# A nanobody against the strand and helix of a cyanobacterial acetyltransferase

The binder covered an exposed strand and a neighboring helix on its target, a GNAT family N-acetyltransferase from Cyanophyceae (possibly just one domain of it). All structures here were predicted, and every verdict on binding came from scoring those modelled interfaces, with nothing measured.

Target sequence: MEETIRIRAINRQDWDRVLKGFEAQNMQQVLEVVRSDGQKAGTICESQDGKCYVNGHPETDYASLQAAATALMKGEAES

Starting nanobody: QVQLQESGGGLVQPGGSLRLSCAASGTTSDINLDGWYRQAPGKERELVASILGDGSIAYAESVEGRFTISRDNVKNTLYLQMNSLKPEDTAMYYCRDSLRQSWGQGTQVTVSS

The predicted pose of the binder on its target:
Amino acid sequence: MEETIRIRAINRQDWDRVLKGFEAQNMQQVLEVVRSDGQKAGTICESQDGKCYVNGHPETDYASLQAAATALMKGEAES
Amino acid sequence: QVQLQESGGGLVQPGGSLRLSCAASGTTSDINLDGWYRQAPGKERELVASILGDGSIAYAESVEGRFTISRDNVKNTLYLQMNSLKPEDTAMYYCRDSLRQSWGQGTQVTVSS
């Protein structure tokens, strides 16, 4: 049974407030990930060069938003 | 270089359905089709649906329950079944290969009464 999650794009005007460890001008997408039960799992982002991250963790890049979201959902990118 | 070809768009009445396809060619085993995106004129491109690495499926909140994403890994083809279409769904729809940061040409979906 696969989990269905919701993705919500965060408005560009909020990126400076939401991003931790990243510059908004370097990002092309910032997305909130919401689990099937309605709990927020966290935020993921994609830089202009295509590298993807879990918010707050600029030290670990992923090849895709789906890889970053997967890591977030597993709790591998903990603070 | 990977060439992505979206198809299946068209003009449809509100409440109608369309099925989009995204076929990848030019490269075989290293394509990462991560989802469907859309862009209406004068608006930013937004993520519509994606399949995650663990098989979980992500949908934009605005399309949840109406759209279904699927993928055929043998054919390197990504699909989007769109039901209960609304005028707000009018946009150019794109698929993406995130490994190369490349986009398809787009397929127009127009929902008008």

Numbering runs sequentially along each chain, without an antibody scheme. Initially, binder residues Ile57 and Tyr59 in CDR2 paired their backbones with target Glu3, Ile5 and Ile7. Binder Asp34 and Leu52 rested against Gln66 on the target helix, while framework Glu61 and Glu64 formed salt bridges with target Arg8 and Arg6. Each variant was built on the incumbent, the best design up to that point.

## CDR1 and the CDR2 strand

The first variant, D34T, D54N and I57V, left predicted affinity about where it was. Binder Thr34 only grazed target Gln66, and Asn54 stayed as marginal to target Thr70 as the aspartate had been. Val57 traded packing on target Glu2 for Thr4 but kept the backbone pairing, which may explain the tolerance.

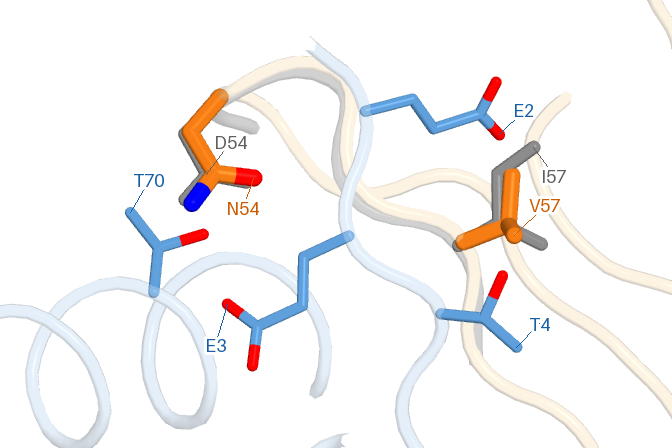
I57V and D54N near target Glu2, Glu3, Thr4 and Thr70, with old side chains in gray, new ones in orange and target residues in blue. Only one of the repeated predictions is pictured each time, with dashes for its possible hydrogen bonds; the description keeps to bonds found in a majority of the models.

L33N with I57R also came out level in the prediction. Binder position 33 had no lasting target contact either way, and Arg57 kept the strand pairing without packing on target Glu2. At target Gln66, packing by binder Ser50 appeared as a backbone hydrogen bond from Ile51 disappeared.

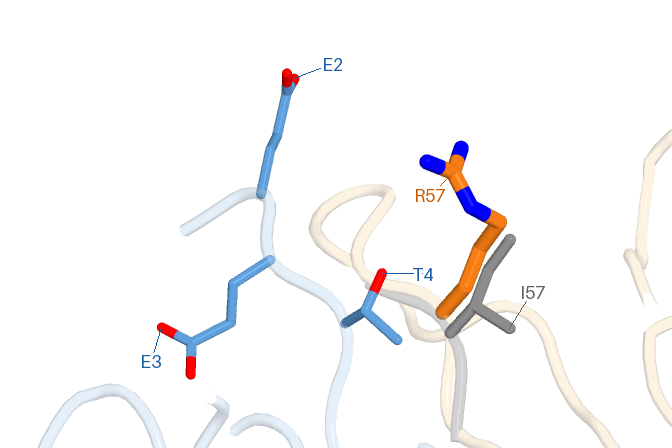
I57R beside target Glu2, Glu3 and Thr4.

The calculation disfavored D34N, L52V and R96K together, and could not place this variant reliably. Binder Arg96 in CDR3 had made no consistent contact, whereas Leu52 had covered target Gln66 and Ala69. A shorter valine may have fallen short of the helix, although no change was isolated.

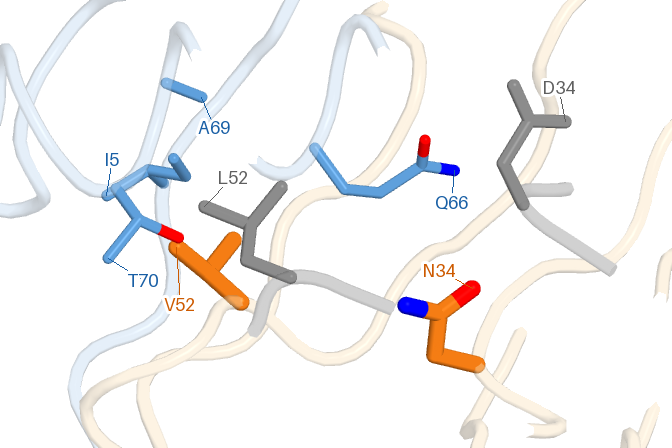
L52V and D34N with target Ile5, Gln66, Ala69 and Thr70.

A58D was less likely to bind, by the model, and yielded no dependable complex. Binder Ala58 had sat against target Ile5 and Ile7. Burying a carboxylate between those hydrocarbon side chains would probably cost it water without supplying a polar partner.

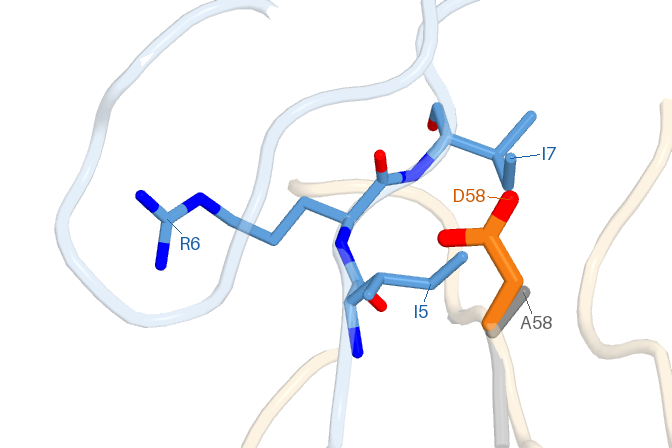
A58D, laid onto the earlier design's pose, with target Ile5, Arg6 and Ile7.

## The loops around the helix

With N32Y and S98L, predicted affinity fell and the docking became uncertain. Binder Asn32 had just brushed target Gln66, as Ser98 had Ala63 and Ser64. Either bulkier replacement might have crowded this polar area around the start of the helix.

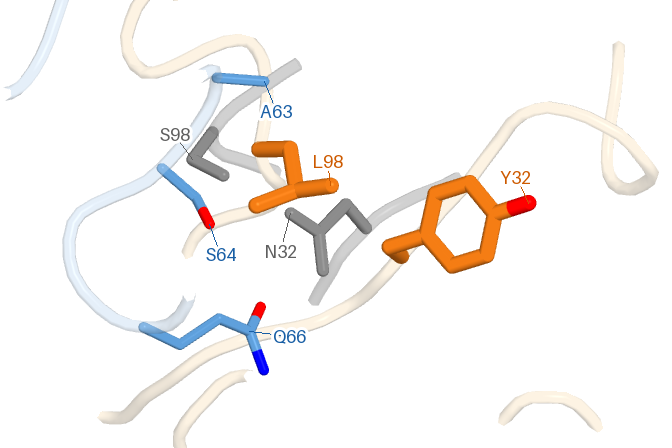
S98L and N32Y, laid onto the earlier design's pose, near target Ala63, Ser64 and Gln66.

N32Q alone made no real difference to the prediction. The binder's glutamine lost the faint contact with target Gln66, which suggested that this contact had contributed little.

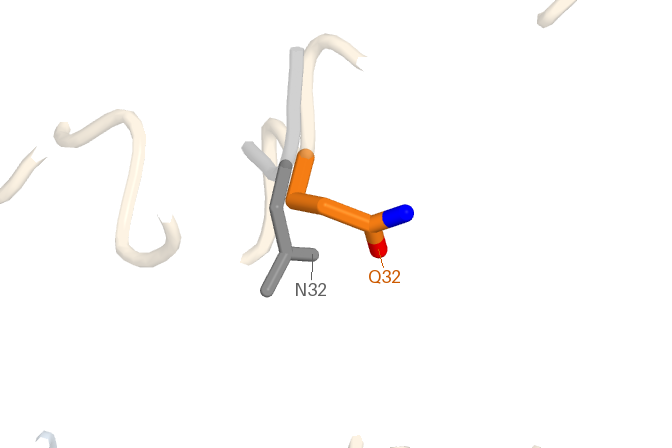
N32Q, with the old binder laid onto the new pose and no target residue close enough to draw.

## CDR2 between strand and helix

I57L came out ahead in the prediction and became the incumbent. Like isoleucine, binder Leu57 packed on target Glu2 and paired with the backbone of Glu3 and Ile5, so the contacts did not explain the gain.

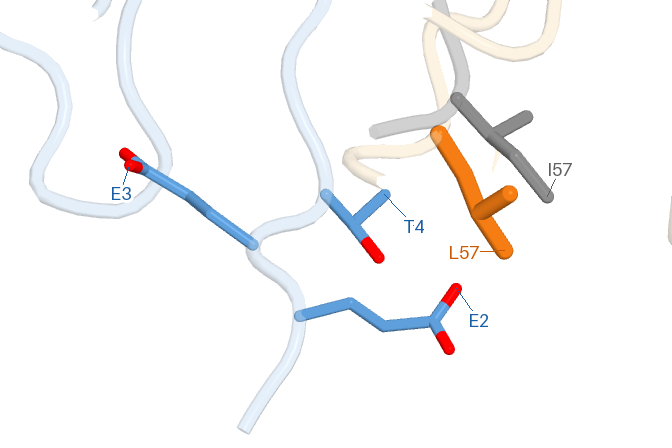
I57L alongside target Glu2, Glu3 and Thr4.

The combination N32G, G53K and Y59M was predicted to bind more weakly. In the incumbent, binder Asn32 now hydrogen-bonded to target Gln66, a bond that glycine lost. Lys53 gave up the backbone hydrogen bond from Gly53 to target Thr70, while Met59 preserved both strand pairing and packing on target Thr4. The losses at the helix offered a plausible cause, though the methionine could not be cleared.

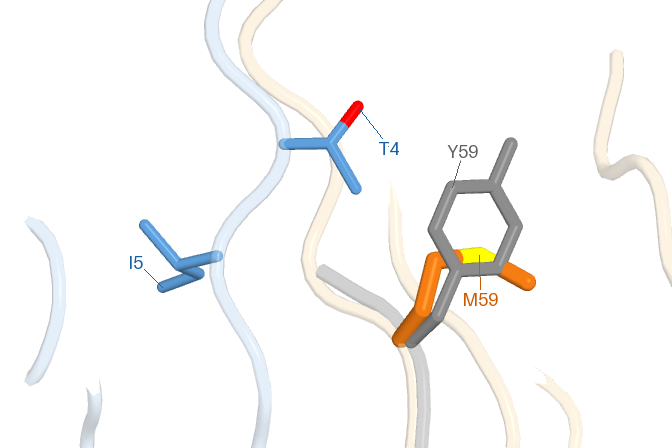
Y59M next to target Thr4 and Ile5.

Predicted affinity rose sharply with D54N, A58L and S98D, and all were carried forward. Binder Leu58 offered target Ile5 and Ile7 more hydrophobic surface than alanine had. Asp98 turned a glancing contact with target Ser64 into packing and a hydrogen bond, and framework Leu47 gained packing on target Leu65. Asn54 remained peripheral to target Thr70 and Met73. Positions 58 and 98 thus looked the likelier contributors, but neither was isolated.

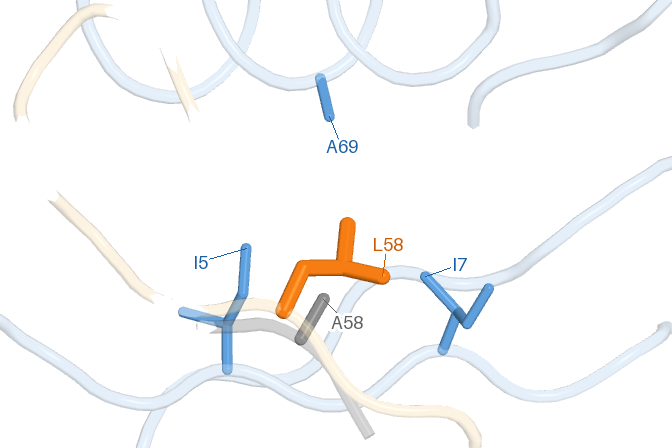
A58L with target Ile5, Ile7 and Ala69.

Y59I fell far behind in the prediction. Binder Ile59 retained the backbone pairing and even packed on target Arg6 as well as Thr4. Across the interface, however, binder Asn32 lost its hydrogen bond to target Gln66, and Leu52 lost its packing on Thr70. Replacing the flat ring with a branched side chain may have shifted the binder against the helix.

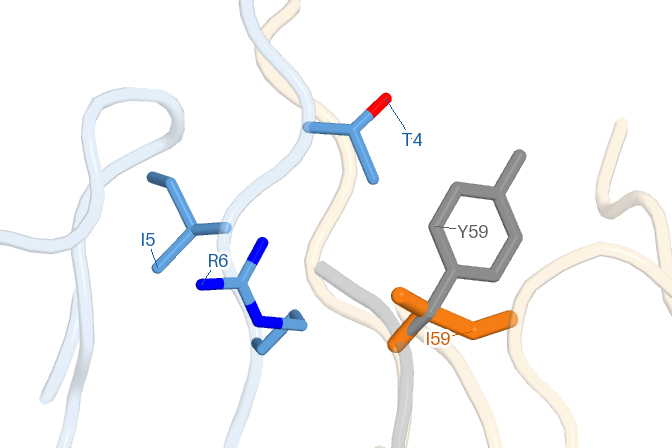
Y59I against target Thr4, Ile5 and Arg6.

L52Q was strongly disfavored by the calculation, which found no trustworthy binding arrangement. Binder Leu52 had lain across target Gln66, Ala69 and Thr70. A polar amide was presumably a poor match for the methyl groups on that helix face.

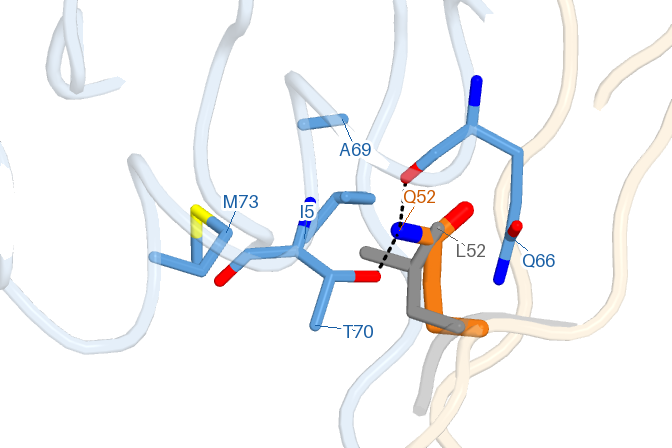
L52Q among target Ile5, Gln66, Ala69, Thr70 and Met73.

By the model, S50H was much less likely to bind, and its placement was unresolved. Binder Ser50 had made only light contact with target Gln66, but there may have been no room for a ring.

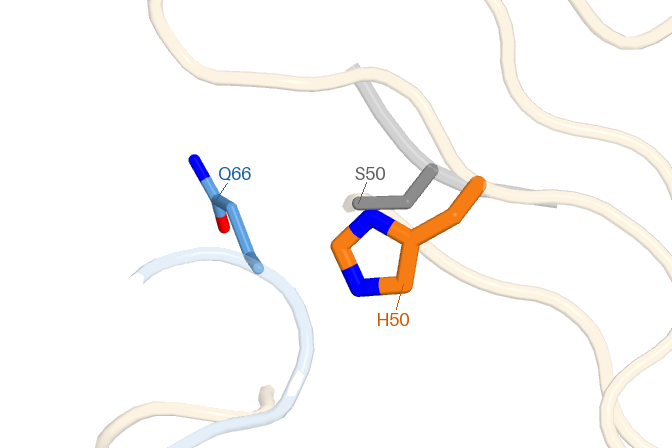
S50H near target Gln66.

## The strand's end and the area around Gln66

D34N, S56L and L57W were together predicted to bind more tightly, making this variant the incumbent. Binder Leu56 kept the serine's packing on target Glu3 and also reached Met73, a suitable hydrophobic partner. Trp57 held the strand pairing but no longer packed on target Glu2, and Asn34 eased away from target Gln66.

Framework contacts grew too: binder Tyr37 hydrogen-bonded to target Gln66, Leu47 packed on it, and the Arg45 backbone bonded to target Gln29. Meanwhile, binder Asn32 and Ile51 lost their bonds to Gln66, and Leu52 left target Ala69. The gain could not be assigned to any one change.

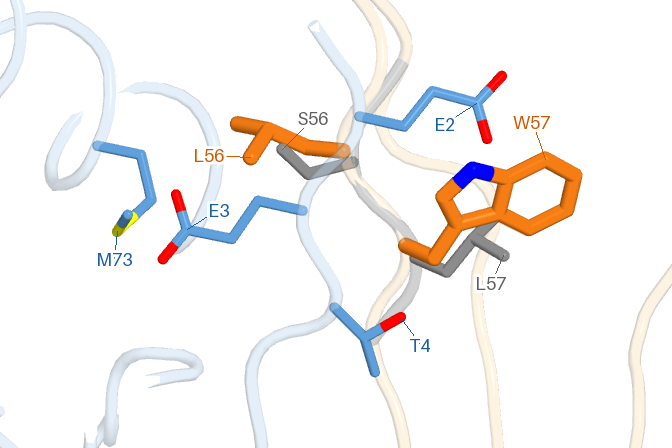
L57W and S56L with target Glu2, Glu3, Thr4 and Met73.

For G55S with W57R, predicted affinity dropped steeply. This happened although both binder positions kept their backbone bonds, Arg57 added packing and a salt bridge with target Glu2, and Leu52 regained target Ala69. The contacts therefore did not account for the drop. Arginine had been tolerated at 57 earlier, so serine may have strained a turn suited to glycine, or tryptophan may have mattered in this background.

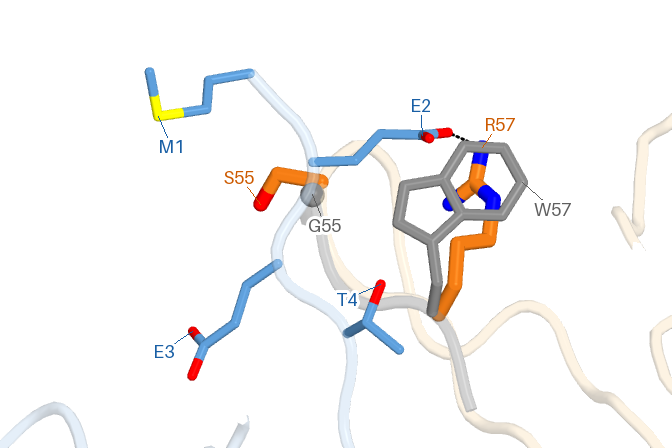
W57R and G55S near target Met1, Glu2, Glu3 and Thr4.

S50E was predicted to bind far more weakly, with no credible docking. As with histidine, a larger side chain had replaced the binder serine beside target Gln66. Limited space would explain both results, and burying a charge may have added to this one.

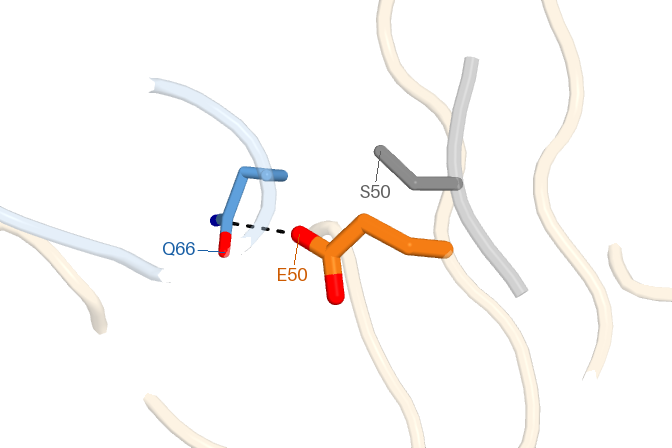
S50E beside target Gln66.

The calculation favored D30N with R96T, and both were kept. Binder position 30 in CDR1 stayed clear of the target. Thr96 merely skimmed target Gln66, giving up the hydrogen bond that Arg96 had by then formed to the backbone of target Ala63. Binder Glu61 also stopped packing on target Arg6. These losses did not explain the improvement, though a smaller residue at 96 might have let CDR3 settle more comfortably.

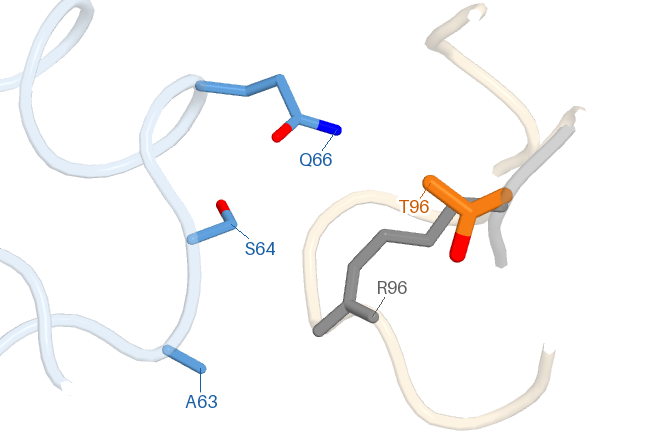
R96T near target Ala63, Ser64 and Gln66.

## The whole interface

That last variant was the best overall, with a confidently modelled interface and predicted affinity far above the start. It carried D30N, D34N, D54N, S56L, I57W, A58L, R96T and S98D.

Final nanobody: QVQLQESGGGLVQPGGSLRLSCAASGTTSNINLNGWYRQAPGKERELVASILGNGLWLYAESVEGRFTISRDNVKNTLYLQMNSLKPEDTAMYYCTDDLRQSWGQGTQVTVSS

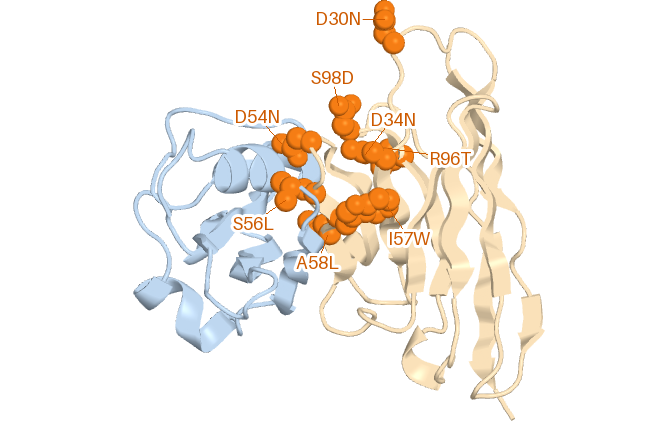
The final complex, with the target in pale blue, the binder in pale orange and side chains that differ from the start as orange spheres.

Along the strand, the predictions favored backbone pairing from binder Gly55, Trp57 and Tyr59 to target Glu3, Ile5 and Ile7. Position 57 accepted varied side chains, whereas 59 did best as tyrosine. The preferred design had leucines at binder 52, 56 and 58, covering target Gln66, Met73 and the two isoleucines respectively. Binder Glu61 and Glu64, never varied, lay against target Arg6 and Arg8.

Around the helix, the favored arrangement was largely polar. Binder Asn34, Tyr37 and the Asp97 backbone hydrogen-bonded to target Gln66, with Leu47 packed alongside. In CDR3, the Asp98 backbone bonded to target Ser64, and Arg100 formed a salt bridge with target Glu46.

The clearest things to avoid, by these predictions, were aspartate at binder 58, glutamine at 52, isoleucine at 59, and histidine or glutamate in place of the small Ser50. Replacing Gly53 or Gly55 also warranted caution, although those changes were only tried in combination.